Side-chain chemistry at a nanobody interface with a bacterial YqcC-like protein

The site on this bacterial YqcC-like domain-containing protein poses a problem of mixed chemistry. Charged and polar side chains lie beside hydrophobic ones on a largely helical surface, and a binder must cover the greasy parts without leaving buried polar groups unpartnered. All structures, and every shift in binding, came from computation and were not checked by experiment.

Target sequence: MADQHLAIAHTLRAITAEMQRQKMWQDKPPTAEQLGSKLPFCVDTLTFVQWLQWIMFPRLFVIIETASTLPNNSNMANMAEQALKSETADTEKLLALVVQLDKDINGH

Starting nanobody: EVKLVESGGGLVQPGGSLRLSCAASGSSVKFFAMGWYRQTPGKQRDLVADIIGDSSTDYGDSVKGRFTISRDNTKNTVYLQMNSLKPEDTAVYYCYGQTRTGTIYWGQGTQVTVSS

Structure prediction before any mutation:
């Protein structure tokens, strides 16, 4: 496995651990209609943490497992910064991890 | 319900060896990654070793060359062979497993004590 893919896997694990600690990790998936949104980040149907767990995580796990080419120009951090302001939990650590995930994906 | 059960901890002299095992009950669950963290009182859990997929391994800097992680995917089991143990390896060792949907499960921990 490439060093970049390994770094992403470690960051994804840290994100899950933080979301579980903050009780943001869900057991039940959103509906098929919610997951099928065509808007960026499913902004009309999902919260950012739902999009992260149910859309982005599965996509990245498939890429890592198949050793496929990563997307470039990832910029989830901008959406995370705005979206996480509305959460009641302390989101500083989660935001930092999303910033790190962008860096890992972009090769930095 | 998925549960991880650690075994193999105990007391060992410096320079000794231990082999930790961690097995999942709920055998239908498939883990993307399995591994070990350790924690001393008052500190955060530190990565000891993990294995991602079938063969991609990573180790904490302080254990490289002394510890070896392996897994048996047919049994949802991960192993940690710990050689050349030092007093600073004394900690509670926690197994983890991360599913393909991203969920992380933790074991209850097993104590490893390295002391003369």
């Amino acid at each position: 496995m490439a060093d970049q893919h390994l770094a992403i896997a470690h960051t994804l694990r840290a994100i899950t651990a933080e979301m579980q600690r903050q009780k943001m990790w869900q057991d039940k998936p959103p509906t098929a209609e919610q997951l099928g949104s065509k808007l960026p980040f499913c902004v009309d149907t999902l919260t950012f943490v739902q999009w992260l767990q149910w859309i982005m995580f599965p996509r990245l796990f498939v890429i890592i497992e198949t050793a496929s080419t990563l997307p470039n120009n990832s910029n989830m951090a901008n959406m995370a910064e705005q979206a996480l302001k509305s959460e009641t939990a302390d989101t500083e650590k989660l935001l930092a991890l999303v910033v790190q995930l962008d860096k890992d994906i972009n090769g930095h | 319900e998925v549960k991880l059960v650690e075994s193999g901890g105990g007391l060992v002299q410096p320079g000794g060896s231990l082999r930790l095992s961690c097995a999942a009950s709920g055998s239908s669950v498939k883990f993307f990654a399995m591994g070990w963290y350790r924690q001393t009182p008052g500190k955060q859990r530190d990565l000891v070793a993990d294995i991602i997929g079938d063969s991609s391994t990573d180790y904490g800097d302080s254990v490289k060359g002394r510890f070896t992680i392996s897994r048996d995917n047919t049994k949802n089991t991960v192993y940690l062979q710990m050689n050349s143990l030092k007093p600073e390896d004394t900690a509670v060792y926690y197994c983890y497993g991360q599913t393909r949907t991203g969920t992380i499960y933790w074991g209850q921990g097993t104590q490893v004590t390295v002391s003369s």

Each candidate was made from, and compared with, the best design so far, called the reference. Substitutions are always in the nanobody, which is numbered sequentially rather than by an antibody scheme.

F32L replaced a CDR1 phenylalanine that lay against the target's Ala9, Phe61, Ile64 and Glu65. Predicted binding was far weaker, and no reliable pose emerged. Leucine probably could not cover this largely hydrophobic patch as a broad, flat ring did.

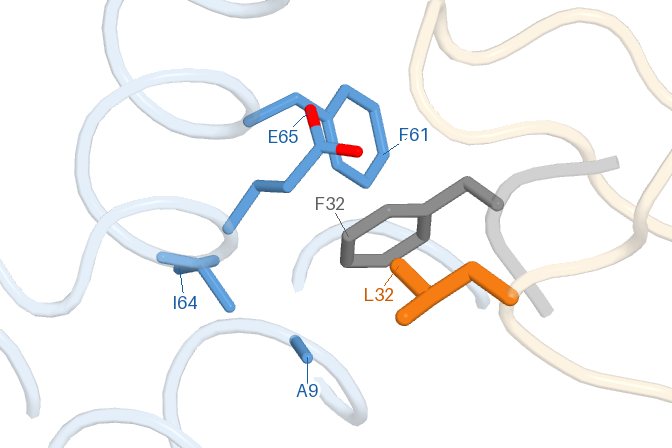
F32L beside target Ala9, Phe61, Ile64 and Glu65, with the old side chain gray, the new one orange and target residues blue. Here and below, any dashes link polar atoms that lie close in one sampled model; some don't hold up in repeat predictions, and the text doesn't count them.

S56A removed the hydroxyl from a CDR2 serine resting on the target's Met1. It was predicted to be harmless but no improvement, and was not kept. Alanine only grazed target Leu6, and the hydroxyl seemed to contribute little in this pose.

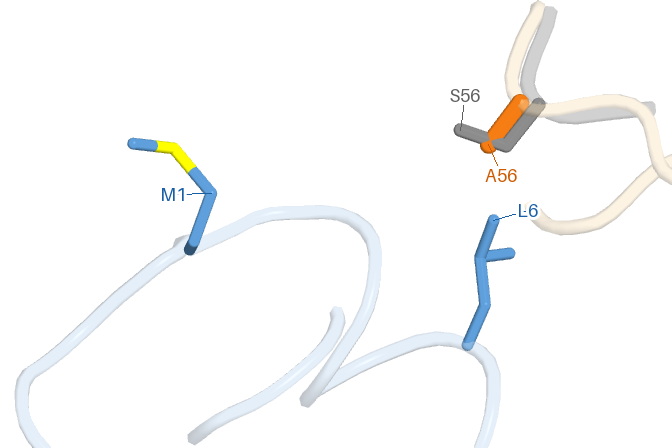
S56A with target Met1 and Leu6.

S56R changed the same serine, together with T103V in CDR3, where threonine hydrogen-bonded to target Trp25. Predicted affinity fell. Arginine made hydrogen bonds to target His5 and the Ile64 backbone, while valine merely leaned on Trp25. The nanobody's Ile52 also left Met1, and its Ile104 backbone lost a hydrogen bond to target Gln20. These losses may have outweighed the new bonds, though neither substitution could be blamed individually.

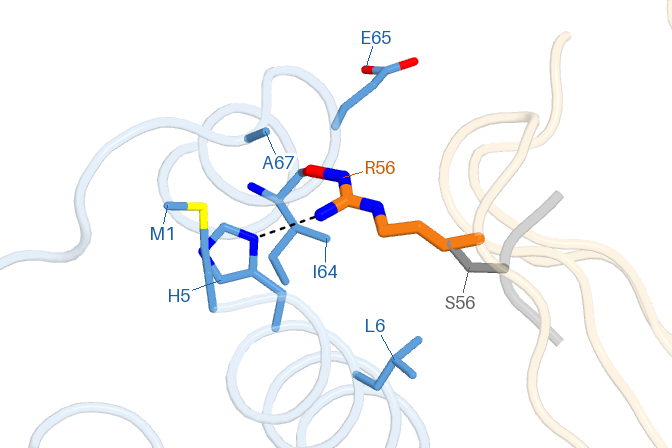
S56R with target Met1, His5, Ile64 and their neighbors.

T103N alone offered Trp25 an amide in place of the threonine hydroxyl. The result was a predicted loss. Asparagine kept the bond to Trp25, but the one between Ile104 and Gln20 disappeared again, suggesting that threonine helped position the neighboring backbone.

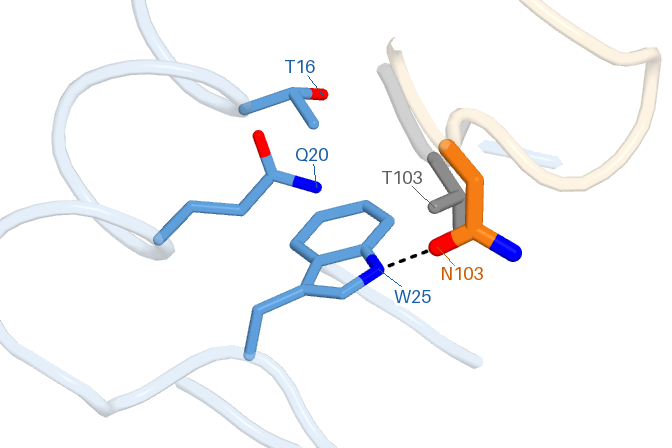
T103N with target Thr16, Gln20 and Trp25.

S56Y and I104F put rings in place of the serine on Met1 and the CDR3 isoleucine that touched target Arg13, Thr16, Ala17 and Gln20. The pair was predicted to diminish binding greatly, and the complex could not be modelled with confidence. Crowding at either position was a possible cause.

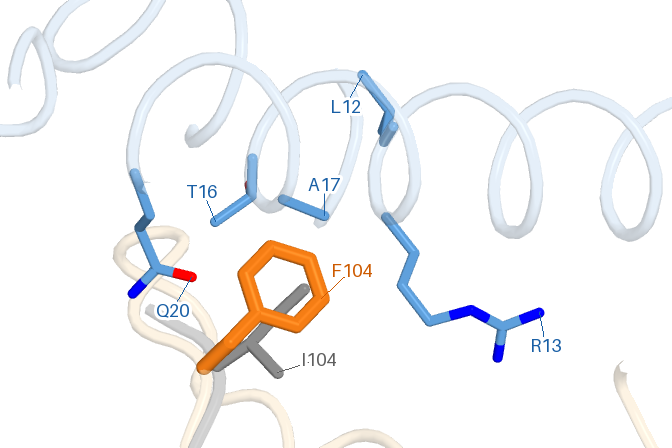
I104F laid onto the earlier design's pose, near target Arg13, Thr16, Ala17 and Gln20.

G53L added a side chain to a CDR2 glycine with no stable contact, while Y96E replaced a CDR3 tyrosine that lay against and hydrogen-bonded to target Arg13. Predicted binding was stronger, and this candidate became the reference. Glu96 formed a salt bridge with Arg13, already paired with the nanobody's Asp50, and Leu53 brushed target Met1 and Ile64. The pose shifted: the nanobody's Ala33 and Ile52 settled on Arg13 and its Gln44 reached target Arg21, while its Tyr37 and Gln98 gave up their earlier contacts with Arg13. Better charge pairing was a plausible explanation, but the two substitutions were not separated.

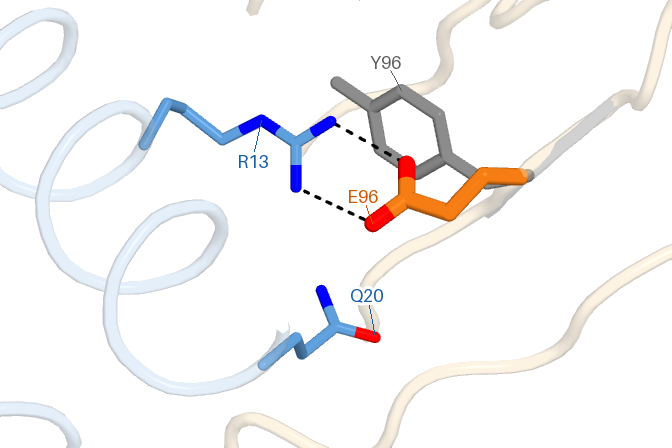
Y96E with target Arg13 and Gln20, the old binder laid onto the new pose.

D58G stripped away a CDR2 aspartate that by now hardly touched target His10. This was predicted to be harmful. Glycine was equally marginal, and the nanobody's Trp106 lost a hydrogen bond to Gln20. The local contacts did not explain the result, although glycine may have loosened the backbone.

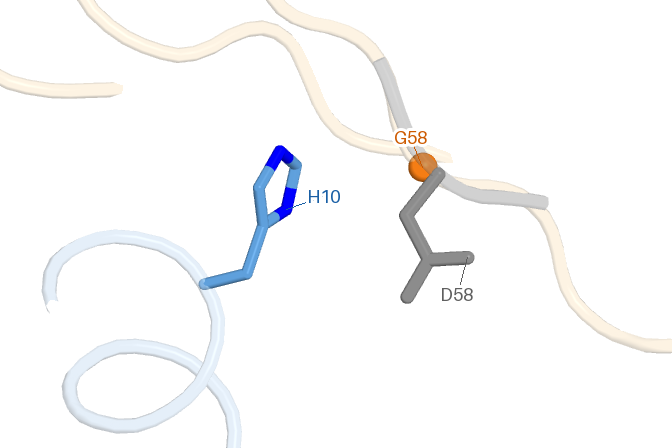
D58G with target His10.

A33F enlarged the CDR1 alanine on Arg13, and G102S altered a CDR3 glycine that skimmed target Trp25 and Phe61. Predicted affinity was about unchanged, so the reference stood. Phe33 spread over Ala9, Arg13 and Phe61, while Ser102 met target Trp25 and Pro58 and hydrogen-bonded with Gln53. However, Ile52 lost Arg13, Gln44 lost Arg21, and Gln98 lost a bond to Thr16, so gains and losses may have cancelled.

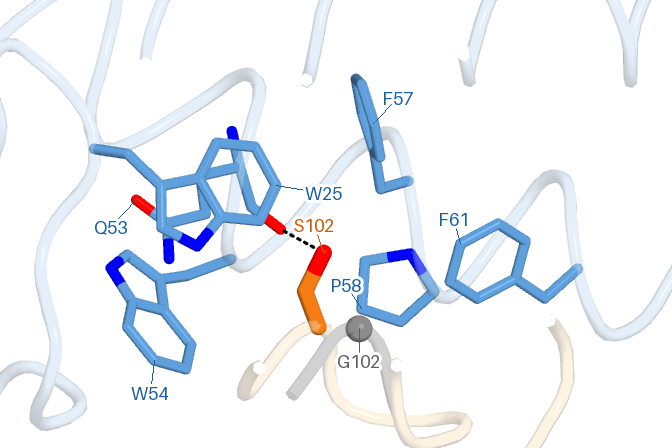
G102S with target Trp25, Gln53, Pro58 and their neighbors.

G102A gave the same lightly engaged glycine a methyl group. It brought a predicted gain and was carried forward. Alanine nestled against target Trp25 and Phe57, probably filling a small space beside these rings and perhaps also steadying the loop.

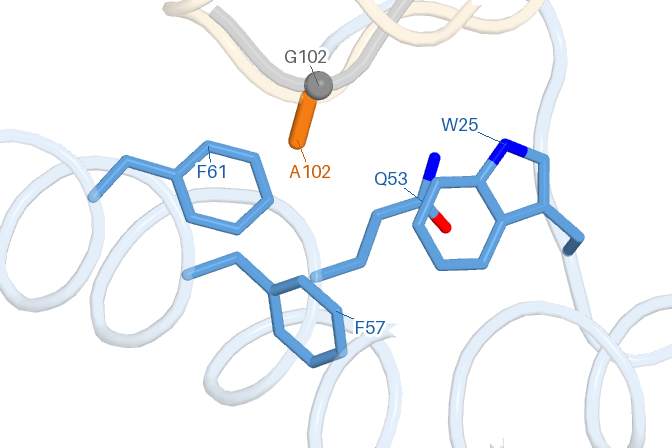
G102A with target Trp25, Gln53, Phe57 and Phe61.

F32E put an acid in place of the ring on Ala9, Phe61 and Ile64, while T99G removed a CDR3 threonine at the fringe of Phe61. Predicted affinity fell sharply. Glu32 held on to Phe61 alone and sat near the like charge of target Glu65, while Gly99 remained peripheral. Lost hydrophobic cover and repulsion probably outweighed a new salt bridge from the nanobody's Lys30 to Glu65, though T99G may have contributed.

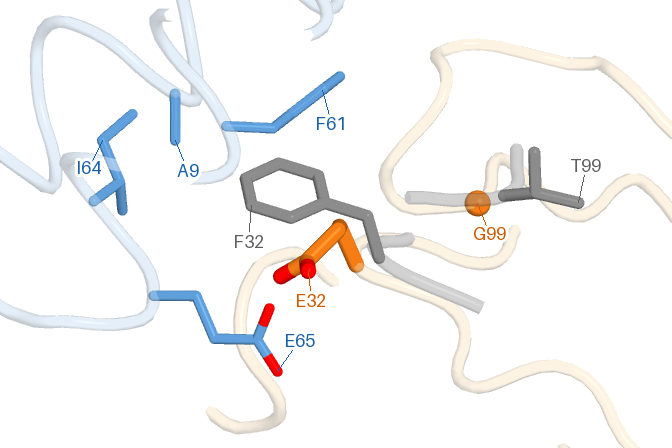
F32E and T99G with target Ala9, Phe61, Ile64 and Glu65.

I104M exchanged the branched side chain now lying on target Thr16, Gln20 and Trp25 for an unbranched one. Predicted binding weakened. Methionine touched the same residues, but Trp106 lost its bond to Gln20 and the nanobody's Arg100 no longer lay against Glu65. The more flexible chain may have seated CDR3 less firmly.

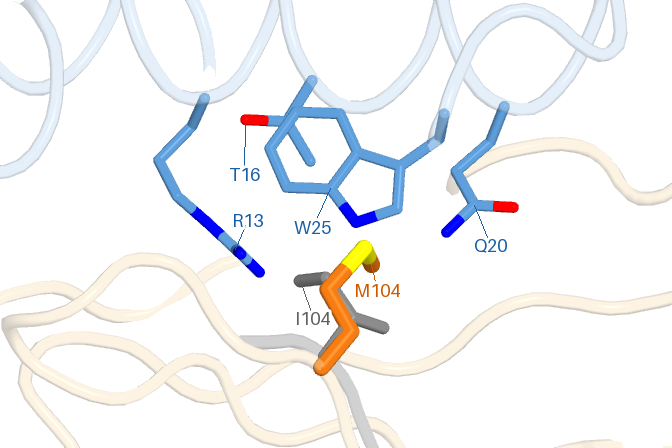
I104M with target Arg13, Thr16, Gln20 and Trp25.

F32R placed a positive charge where the ring met Ala9, Phe61 and Ile64, and E96V removed an acid paired with Arg13. The predicted loss was large, and no trustworthy pose was found. Giving up either the aromatic packing or the salt bridge could have been responsible.

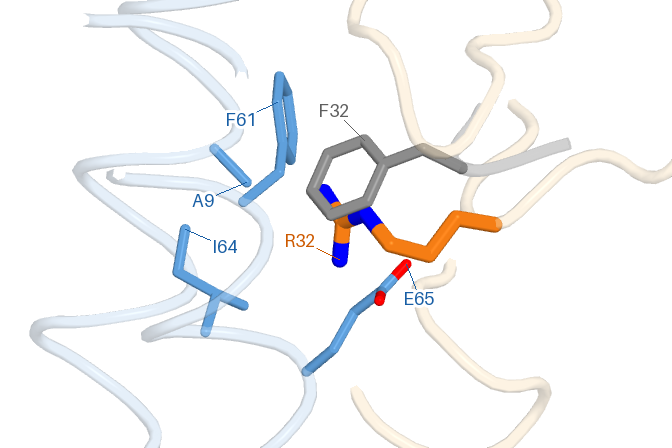
F32R with target Ala9, Phe61, Ile64 and Glu65.

A33F was next made on its own, again replacing the methyl group on Arg13. It was predicted to diminish binding. The ring reached Arg13 and Phe61, and Tyr37 regained its bond to Arg13, but Phe32 lost Ala9 and both Ile52 and Gln98 lost contacts with Arg13. The added bulk apparently displaced its neighbors, which hinted that G102S had offset a cost in the earlier pairing.

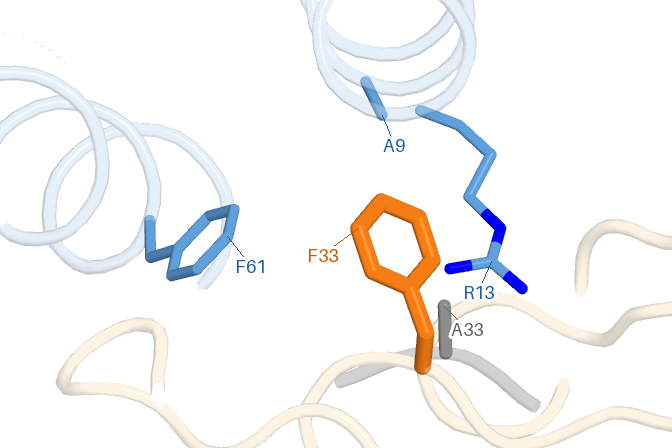
A33F with target Ala9, Arg13 and Phe61.

A102S added a hydroxyl to the alanine against Trp25 and Phe57, while I104L moved the branch point of the residue on Thr16, Gln20 and Trp25. Together they were predicted to boost binding, and both entered the reference. Ser102 lay against target Gln53 and Pro58, with hydrogen bonds to Gln53 involving the backbone of each residue, and Leu104 kept the isoleucine's partners. The new polar bonds offered a likely reason, but a better leucine fit could not be excluded.

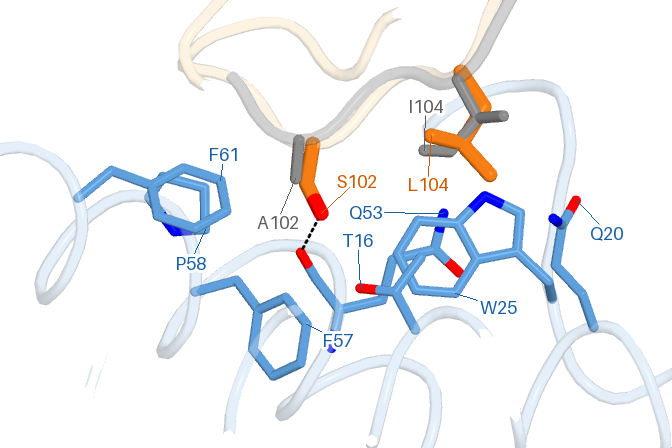
A102S and I104L with target Thr16, Gln20, Trp25, Gln53 and Pro58.

L53I reshaped the leucine that now rested on Met1 and Glu65, and D58E lengthened the acid just touching His10. Predicted binding stayed much the same, and neither was retained. Ile53 kept the same partners, Glu58 hydrogen-bonded to His10, and Phe32 reached Glu65. A bond at this edge of the site may have been worth little more than the water it replaced.

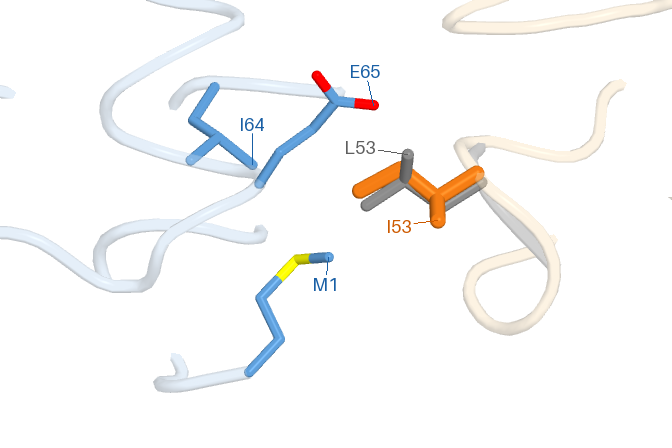
L53I with target Met1, Ile64 and Glu65.

A33V enlarged the alanine on Arg13, while D50W replaced the CDR2 aspartate that formed a salt bridge with it. The combination was predicted to be very harmful. Val33 still touched Arg13 and Trp50 covered His10 and Arg13, but the salt bridge was gone, Ile52 lost both those target residues, and Phe32 left Ala9. Lost charge pairing and crowding probably both played a part.

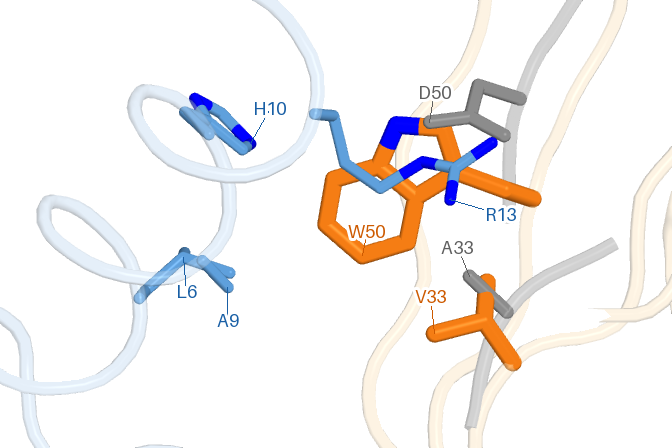
D50W and A33V with target Leu6, Ala9, His10 and Arg13.

F32L and A33W traded the ring on Ala9, Phe61 and Ile64 for leucine, and the alanine on Arg13 for tryptophan. Predicted affinity dropped steeply. Leu32 touched only Phe61, and although Trp33 lay on Arg13, the salt bridge from Glu96 broke. F32L had already been very costly alone, and the indole may have further disturbed the arginine's surroundings.

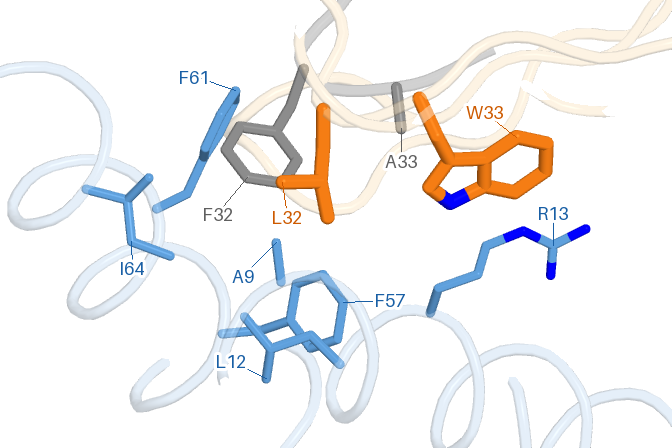
F32L and A33W with target Ala9, Arg13, Phe61 and Ile64.

The best design overall was the candidate that introduced A102S and I104L. Relative to the start it carried G53L, Y96E, G102S and I104L, and it had far stronger predicted binding and a confidently modelled interface.

Final nanobody: EVKLVESGGGLVQPGGSLRLSCAASGSSVKFFAMGWYRQTPGKQRDLVADIILDSSTDYGDSVKGRFTISRDNTKNTVYLQMNSLKPEDTAVYYCEGQTRTSTLYWGQGTQVTVSS

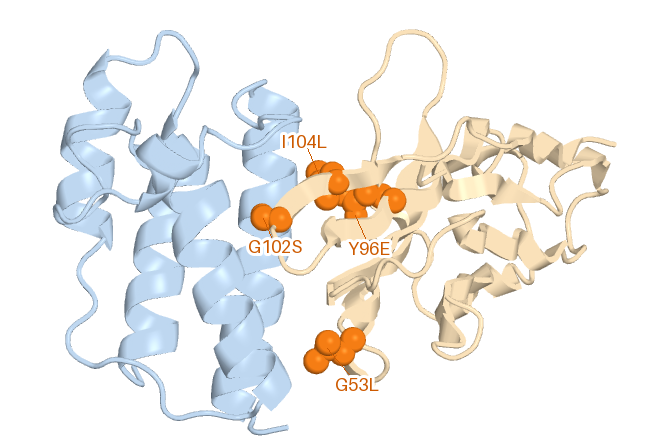
The final complex, with the target pale blue, the binder pale orange and side chains that differ from the start as orange spheres.

The predictions favored a binder that surrounded target Arg13 with acids, at nanobody positions 50 and 96, and laid phenylalanine at position 32 across target Ala9, Phe61 and Ile64. A small alanine at 33 left room for Ile52 and Gln98 to reach the arginine. In CDR3, they favored a small side chain at 102, either alanine against the target's rings or serine bonded to Gln53, followed by threonine at 103 and a branched aliphatic residue at 104 against Thr16, Gln20 and Trp25. Leucine or isoleucine at 53 suited target Met1 and Glu65, and Arg100 paired with the latter. The changes to avoid were loss of the ring at 32, bulk at 33, glycine at 58 and methionine at 104. Removing either acid also accompanied large predicted losses, although only in paired substitutions.